# Substitutions in a minibinder against PTS fructose transporter subunit IIA

The target is PTS fructose transporter subunit IIA from a Planctomycetota bacterium.

Target sequence: MRLIEIIGNDGVVPRLKAQTRDEALMELVNRLIENGRVNEEDREDLLMALLKRESLGATSIGHNVAIPHVKTPLANEFVGVLGRSRDGIDFAEGEDKVHLIILFFSPERAVSGHLRLLAHIGGILNHDGYVRLLLEAEGRNELVDLVRDAERMIFGEDPGPSGPPPDDQGDPVLA

Starting binder: NKIIEQIIEELEEAVEEKGNKIYEKALNEVRKLAKGDFKDQKEKFKAIAEVLKKMEKEYEEEMKKQ

The two are predicted to dock like this:
């Protein structure tokens, strides 16, 4: 699945209102809820899982970007959301403000796909040229186009993680 | 690089939890690439992504045999 398919056209927040990490994580989880990608009943558990993952090592990667992520049984598929802050977010102690966030949840058992997705997002957001273009984009549609173009430019025909969530891979007992 | 370090750590966890030779092989290859000389980080991430793609394919093929 391409990164833009995981995010979807409606998974872009061009102007985050958050000023802190916790506010940004909540704002992005709320967008996933609004888009029907995750359940409202799971909001606090999803946020707790993200914060627990952050406590093991911040997902800010320098160059004003962060990639909050976690594997969770609460995700039946790979789901993602892109957020951009004009003012910047205090994401990690002692670091420059974060202006660009790609947040994603992975199915609990999708180890390979999770790591491939992290590598694809990391490749895009570690590229200063693409980060600058994303920050300069006028709105949602240009952000979507830039993400699509960046993944194809860097990874070519590699479509990222395979297909649907692990429950579509076949049960080892049945295979 | 912070993302490459995270990929390695999460792959290490997967190796420890499952003891899977396919993951262990991929971990060793990713470690080598992380230390390798690349013209830019784009090429390093592309190389790492290719290893992870191969790992996923091999894992899926192994699961089909069971």
């Amino acid at each position: 699945m391409r990164l833009i398919e995981i995010i979807g056209n409606d998974g872009v927040v061009p102007r985050l209102k958050a000023q802190t990490r916790d506010e940004a994580l909540m704002e992005l989880v709320n967008r996933l809820i609004e888009n029907g990608r995750v359940n409202e009943e799971d909001r606090e558990d999803l946020l707790m899982a993200l914060l627990k993952r952050e406590s093991l090592g911040a997902t800010s990667i320098g160059h004003n970007v962060a990639i909050p992520h976690v594997k969770t049984p609460l995700a039946n598929e790979f789901v993602g959301v892109l957020g951009r802050s004009r003012d910047g977010i205090d994401f990690a102690e002692g670091e420059d403000k974060v202006h660009l966030i790609i947040l994603f949840f992975s199915p609990e058992r999708a180890v390979s796909g999770h790591l491939r997705l992290l590598a694809h997002i990391g490749g895009i957001l570690n590229h200063d040229g693409y980060v600058r273009l994303l920050l300069e984009a006028e709105g949602r549609n240009e952000l979507v186009d830039l993400v699509r173009d960046a993944e194809r430019m860097i990874f070519g025909e590699d479509p990222g993680p395979s297909g649907p969530p692990p429950d579509d891979q076949g049960d080892p007992v049945l295979a | 690089n912070k993302i490459i370090e995270q990929i390695i750590e999460e792959l290490e966890e997967a190796v420890e939890e499952k003891g899977n030779k396919i993951y262990e092989k991929a971990l060793n290859e990713v470690r080598k690439l992380a230390k390798g000389d690349f013209k830019d980080q784009k090429e390093k991430f592309k190389a790492i992504a290719e290893v992870l793609k191969k790992m996923e394919k091999e894992y899926e093929e192994e699961m089909k045999k069971q």

All structures and outcomes here come from computed predictions, and no affinity has been measured.

Trial 1. The starting binder, the running best for now, receives Lys2His, Gln6Asn and Phe45His. In helix 1, Lys2 touches target Ile61 and pairs with Glu95, while Gln6 hydrogen-bonds to Arg53. Phe45, in helix 3, lies against target Ala119, Gly122, Gly123 and Asn126. The variant scores far below the running best. Asn6 keeps its bond, but His2 loses the salt bridge and His45 covers only the glycines. A smaller, polar ring probably suits this shallow patch less well.

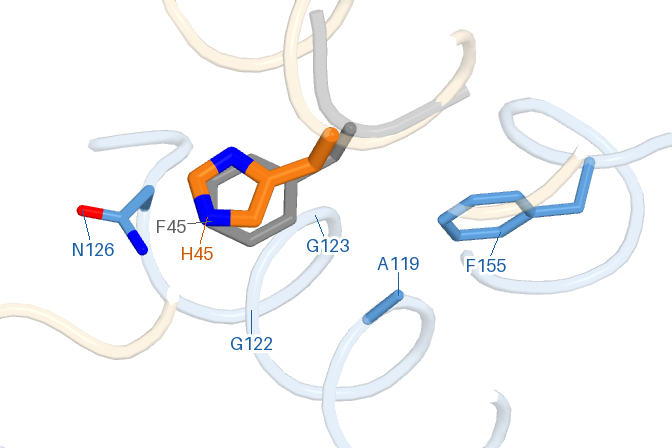
Phe45His beside target Ala119, Gly122, Gly123 and Asn126, with the old side chain gray, the new one orange and target residues blue. These views use one predicted model apiece and draw its polar contacts as dashes; some don't hold up in repeat predictions, and the text doesn't count them.

Trial 2. Asn1His, Gln6Asn and Leu11Asn alter the binder's tip and helix 1. The original residues hydrogen-bond to target Asn126, hydrogen-bond to Arg53 and rest on Leu115, respectively. Predicted binding is greatly reduced. All three contacts survive, although binder Ile3 leaves target Leu118. Setting a polar amide against the hydrophobic Leu115 is one plausible cost.

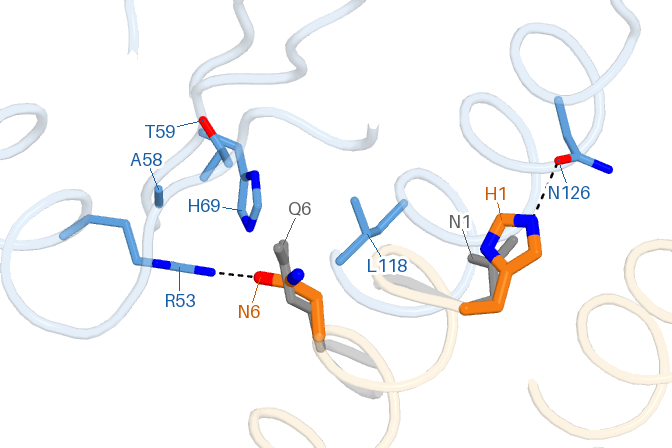
Gln6Asn and Asn1His, with target Arg53, His69 and Asn126.

Trial 3. Asn1Lys accompanies Leu52Thr and Met55Tyr in helix 3. Asn1 bonds to target Asn126, Leu52 contacts Leu115 and Arg116, and Met55 touches Ser112. Together they are predicted to impair binding severely. Lys1 only grazes Asn126, Tyr55 finds no stable partner, and binder Glu10 loses its links to target Arg53 and His69. Thr52 keeps both neighbors but offers less nonpolar surface, so the damage may have several sources.

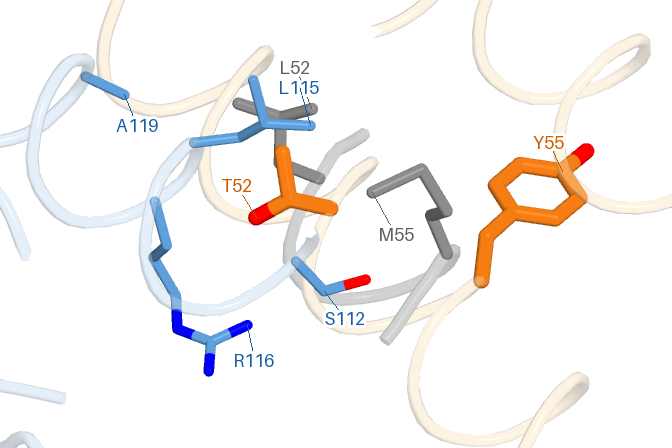
Leu52Thr and Met55Tyr, with target Ser112, Leu115 and Arg116.

Trial 4. The substitutions are Glu10Val, Leu11Phe and Met55Leu. Glu10, in helix 1, forms a salt bridge with target Arg53 and hydrogen bonds with His69 and His114. Leu11 meets target Leu115, and Met55 meets Ser112. This design scores below the running best. Phe11 stays on Leu115, while Leu55 hardly reaches Ser112. Val10 contacts His114 and Leu115, but nonpolar packing probably cannot replace the carboxylate's polar network.

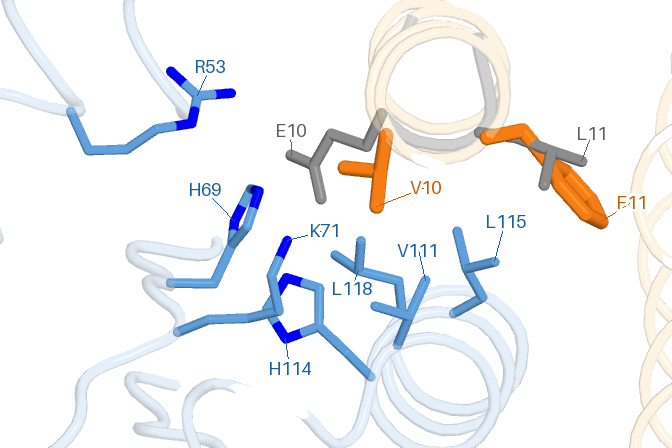
Glu10Val and Leu11Phe, with target Arg53, His69, His114 and Leu115.

Trial 5. Helix 3 takes Lys42Arg, Phe45Ile and Lys53Pro. Lys42 brushes target Ile154, Phe45 covers the patch from Ala119 to Asn126, and Lys53 lies along Arg116. Predicted binding is sharply reduced. Arg42 makes only glancing contacts, and Ile45 retains just Ala119. Pro53 still touches Arg116, but proline lacks the backbone hydrogen a helix needs, so strain may compound the lost packing.

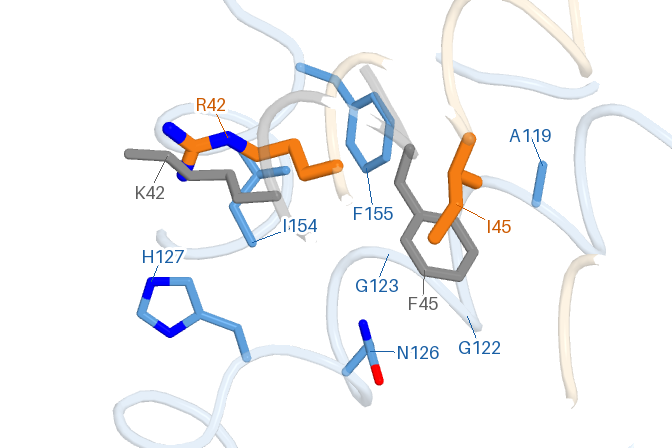
Phe45Ile and Lys42Arg, with target Ala119, Gly123, His127 and Ile154.

Trial 6. Ile7Met is paired with Glu56Tyr. Ile7, in helix 1, sits on target Leu118 and Ala119, while Glu56, in helix 3, touches Ser112 and forms a salt bridge with Arg116. The pair is predicted to impair binding greatly. The binder docks differently, with Met7 on target Leu115 and Leu118, and Tyr56 contacting Ala119 and bonding to the Arg116 backbone. The new shapes may fit the original arrangement poorly, though neither can be singled out.

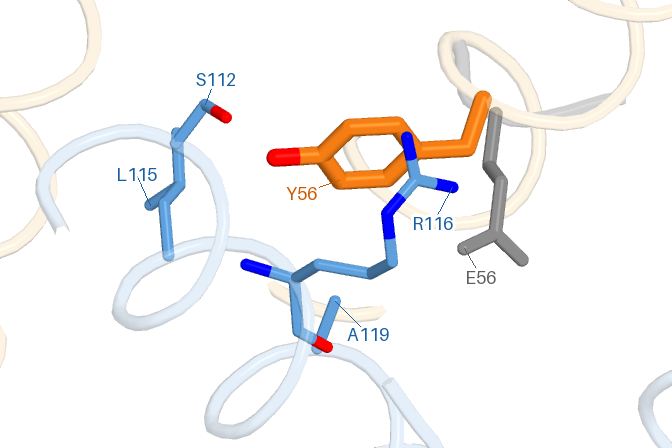
Glu56Tyr near target Ser112, Arg116 and Ala119, with the old binder laid onto the new pose.

Trial 7. Leu11Trp enlarges a residue resting on target Leu115, and Glu56Asp shortens the partner of Ser112 and Arg116. The result scores well below the running best, by a large margin. Trp11 still meets Leu115, and Asp56 keeps the salt bridge and hydrogen-bonds to Ser112. These contacts do not explain the drop, though tryptophan's bulk and aspartate's low helix propensity might contribute.

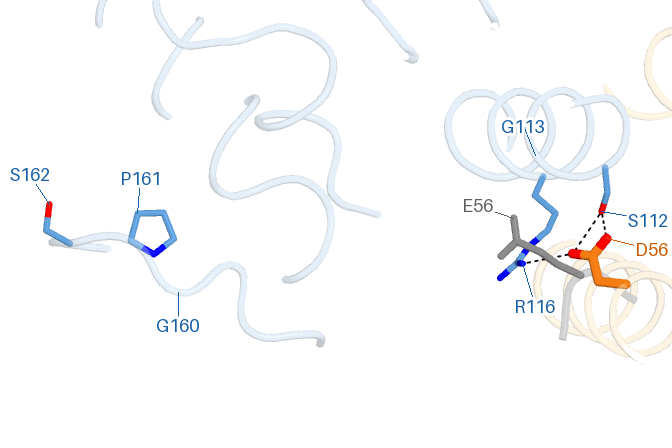
Glu56Asp, with target Ser112, Gly113 and Arg116.

Trial 8. Glu10Asp, Ala14Gly and Tyr23Arg come together. Glu10 links target Arg53, His69 and His114. Ala14, in helix 1, skims target Val111, and Tyr23, in helix 2, leans on it. Predicted binding is reduced. Asp10 turns to target Lys71 and Leu115, Gly14 has no lasting contact, and Arg23 pairs with Asp171 in the target's tail. Keeping the charge at position 10 does not preserve its network, which suggests that reach matters, and glycine may also loosen the helix.

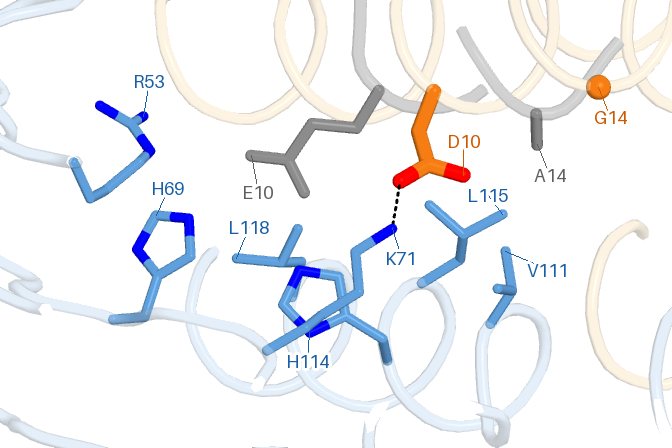
Glu10Asp and Ala14Gly, with target Arg53, His69, Lys71, Val111 and His114.

Trial 9. Ile3His and Gln66Arg change opposite ends of the binder. Ile3, in helix 1, nestles among target Ile61, Ile67, Leu118 and Gly122, whereas Gln66 has no steady partner. The variant scores below the running best. The binder shifts to another pose, in which His3 contacts only Ile61 and Arg66 remains free. A polar ring in a hydrophobic pocket is the likelier cause.

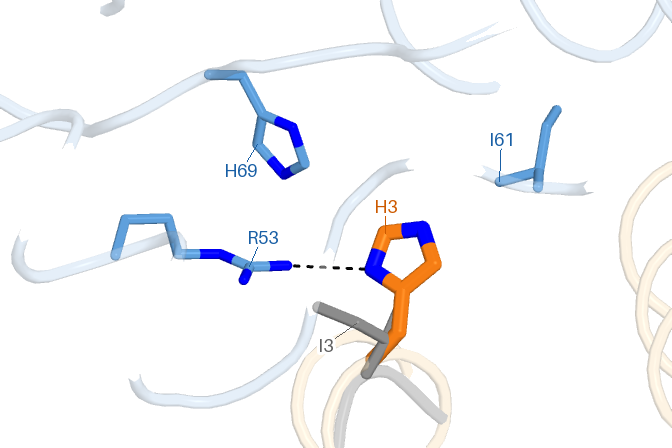
Ile3His near target Arg53, Ile61 and His69, with the old binder laid onto the new pose.

Trial 10. Phe45Ser and Met63Phe both fall in helix 3. Phe45 spans target Ala119, Gly122, Gly123 and Asn126, while Met63 makes no regular contact. These substitutions are predicted to impair binding heavily. Ser45 just brushes target Gly123 and Phe155, and Phe63 reaches Gly170 and Pro172. Contacts with a probably flexible tail seem a poor exchange for covering the target helix.

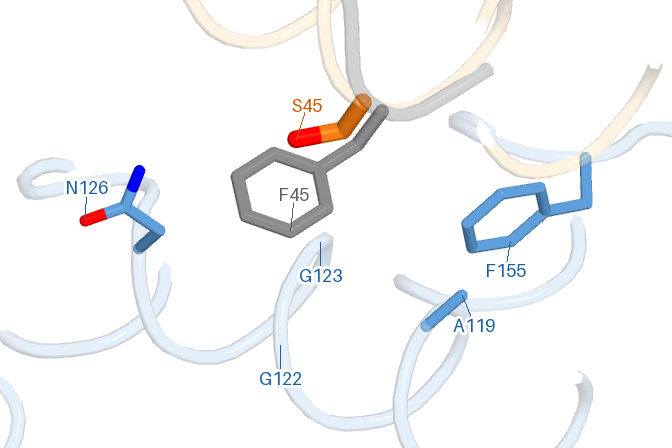
Phe45Ser, with target Ala119, Gly122, Gly123, Asn126 and Phe155.

Trial 11. Tyr23Val replaces the ring on target Val111, and Leu52Trp replaces the side chain on Leu115 and Arg116. Predicted binding is much reduced. Val23 meets target Leu174 instead, and Trp52 trades Leu115 for Ser112. Nearby, binder Lys53 and Glu56 lose packing against the target, suggesting that tryptophan crowds this face of helix 3.

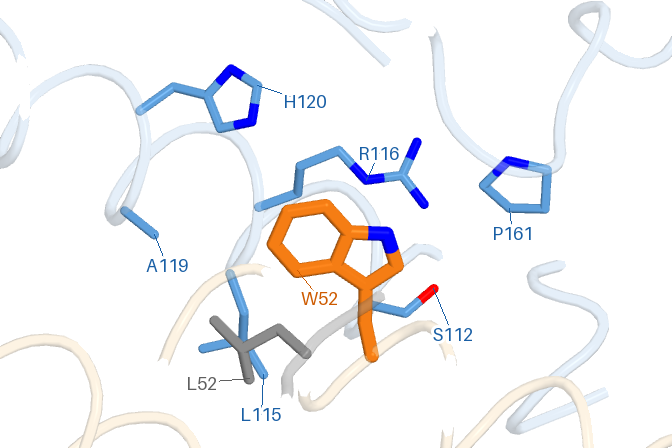
Leu52Trp, with target Ser112, Leu115 and Arg116.

Trial 12. Lys42Thr and Tyr59Glu lie toward opposite ends of helix 3. Lys42 scarcely reaches target Ile154, and Tyr59 has no stable contact. The design scores above the running best and takes its place, carrying both substitutions forward. Thr42 settles against Ile154, as does binder Lys46, and Glu59 hydrogen-bonds to target Ser112. Either or both of these added footholds could account for the gain.

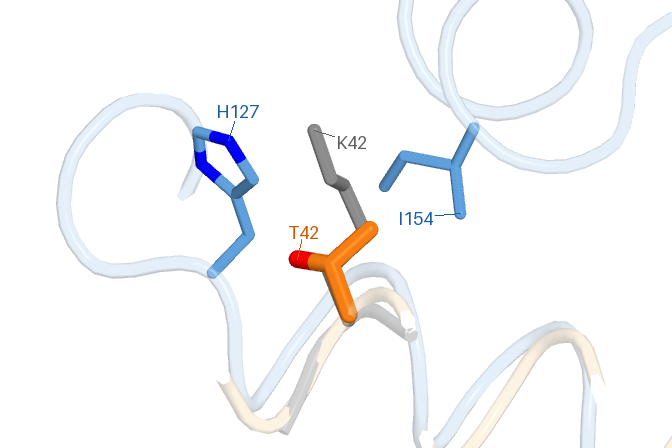
Lys42Thr, with target His127 and Ile154.

Trial 13. Next come Phe45Met and Glu56Lys. Phe45 still covers its four target residues, and Glu56 now bonds to target Ser162 as well as touching Ser112 and pairing with Arg116. Predicted binding is essentially unchanged, and neither substitution is kept. Met45 holds target Ala119 and Gly123, while Lys56 lies against Ser112 and Gly113 without a salt bridge. A long nonpolar chain can apparently stand in for the ring, and the bridge seems dispensable here.

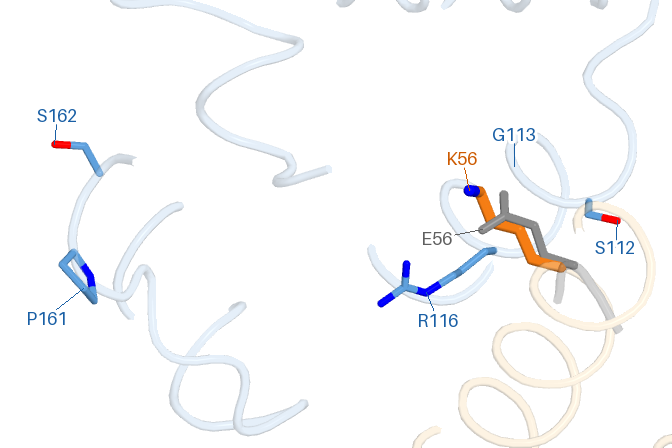
Glu56Lys, with target Ser112, Gly113, Arg116 and Ser162.

Trial 14. Tyr23Ile changes the residue on target Val111, and Phe45Tyr adds a hydroxyl to the ring over Ala119, Gly122, Gly123 and Asn126. The combination is predicted to impair binding. Tyr45 keeps all four neighbors, adds target Phe155 and hydrogen-bonds to Asn126, while Ile23 loses touch with the target. That loss may outweigh the additions, although burying the hydroxyl could also carry a cost.

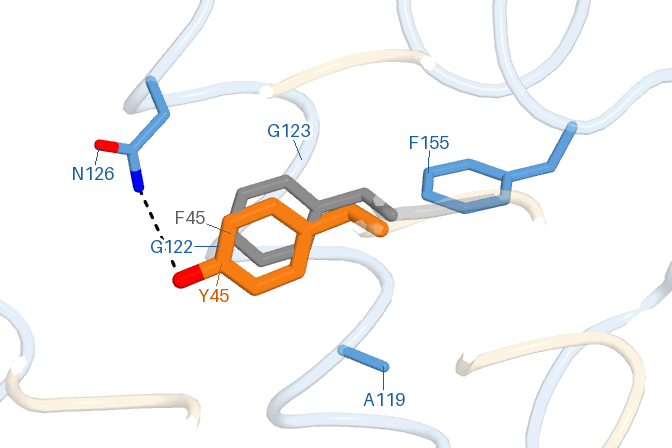
Phe45Tyr, with target Ala119, Gly122, Gly123, Asn126 and Phe155.

Trial 15. The substitutions are Gln6Met, Leu52Met and Met55Ser. In the running best, Gln6 only grazes target Arg53, Ala58, Thr59, Ile61 and His69. Leu52 contacts target Leu115 and Arg116, and Met55 touches Ser112. Predicted binding is improved, and all three enter the new running best. Met6 packs against target Thr59 and Ile67, Met52 adds Ser112 to its neighbors, and Ser55 hydrogen-bonds to Ser112. Binder Glu59 also gains that serine's backbone, although Glu56 releases target Ser162. Flexible methionines and a small polar residue plausibly fit these surfaces more closely, but their shares cannot be separated.

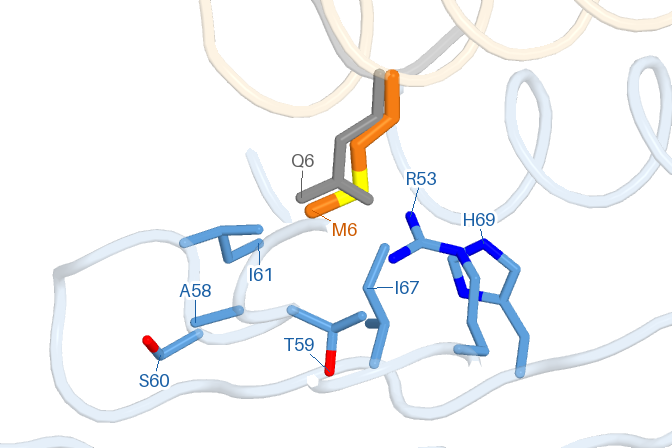
Gln6Met, with target Arg53, Thr59, Ile61 and Ile67.

Trial 16. Ile3Val trims the residue against target Ile61, Ile67 and Gly122. Lys53Glu reverses a charge that sits beside target Arg116 and pairs with Glu157. The variant scores about level with the running best and is not adopted. Val3 remains in the pocket, exchanging Ile67 for Leu118, and Glu53 still touches Arg116. Relief from repulsion by Arg116 may offset the lost salt bridge.

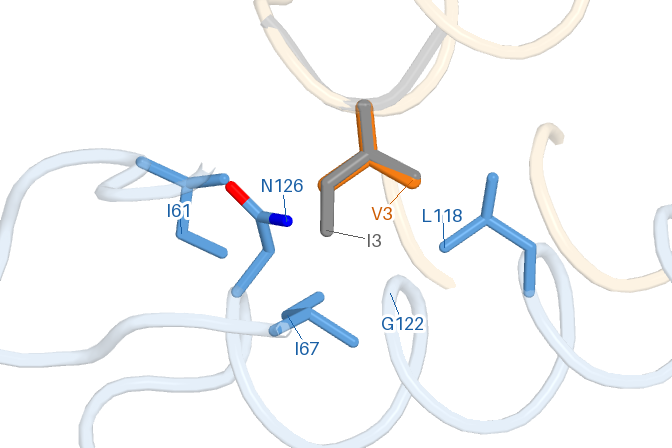
Ile3Val, with target Ile61, Ile67, Leu118 and Gly122.

Trial 17. Ile7Tyr, Tyr23Phe and Glu43Gln place one substitution in each helix. Ile7 rests on target Leu118 and Ala119, Tyr23 rests on Val111, and Glu43 has no steady partner. The design scores far below the running best. Phe23 keeps Val111, and Gln43 stays free. Tyr7 adds packing and a backbone hydrogen bond at target Leu115, but binder Ile3 and Met6 both lose Ile67, and Lys2 loses its bond to Ser60. The large ring may be levering helix 1 away from the target.

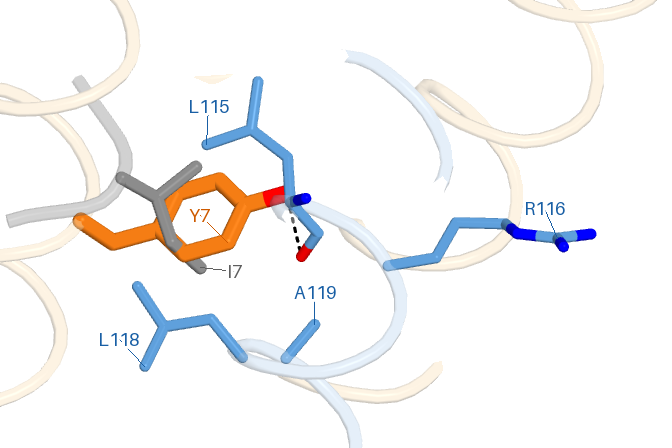
Ile7Tyr, with target Leu115, Leu118 and Ala119.

The best design overall comes from trial 15 and carries Gln6Met, Lys42Thr, Leu52Met, Met55Ser and Tyr59Glu. It scores above the starting binder, and its interface is predicted with confidence.

Final binder: NKIIEMIIEELEEAVEEKGNKIYEKALNEVRKLAKGDFKDQTEKFKAIAEVMKKSEKEEEEEMKKQ

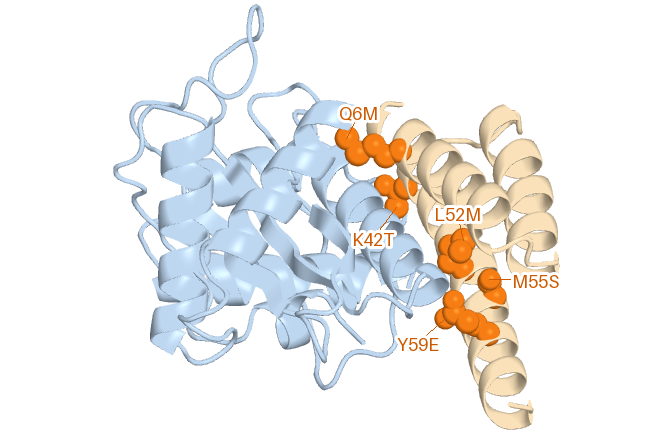
The final complex, with the target pale blue, the binder pale orange and side chains that differ from the start as orange spheres.

Because every trial combines substitutions, the preferences at single positions are inferences. In helix 1, the predictions favor compact aliphatic residues: isoleucine or valine at 3 near target Ile61, isoleucine at 7 on Leu118 and Ala119, and leucine at 11 on Leu115. They also favor methionine at 6 against target Thr59 and Ile67, and glutamate at 10 to reach Arg53, His69 and His114. In helix 2, they favor retaining Tyr23 on target Val111.

In helix 3, they favor phenylalanine, or perhaps methionine, at 45 over target Ala119 and Gly123, threonine at 42 beside Ile154, and methionine at 52 across Ser112, Leu115 and Arg116. Serine at 55 and glutamate at 59 supply hydrogen bonds to target Ser112. Charge at 53 and 56 appears less critical, since a reversal at each occurs in a variant with unchanged predicted binding.

The predictions argue against polar residues at 3, 11 and 45, bulky aromatics at 7, 11, 52, 55 and 56, shortening Glu10, and putting proline or glycine into the helices. Variants that gain contacts with the target's tail while giving up central ones also score lower. The favored binder keeps its nonpolar center closely fitted and adds modest contacts around the edges.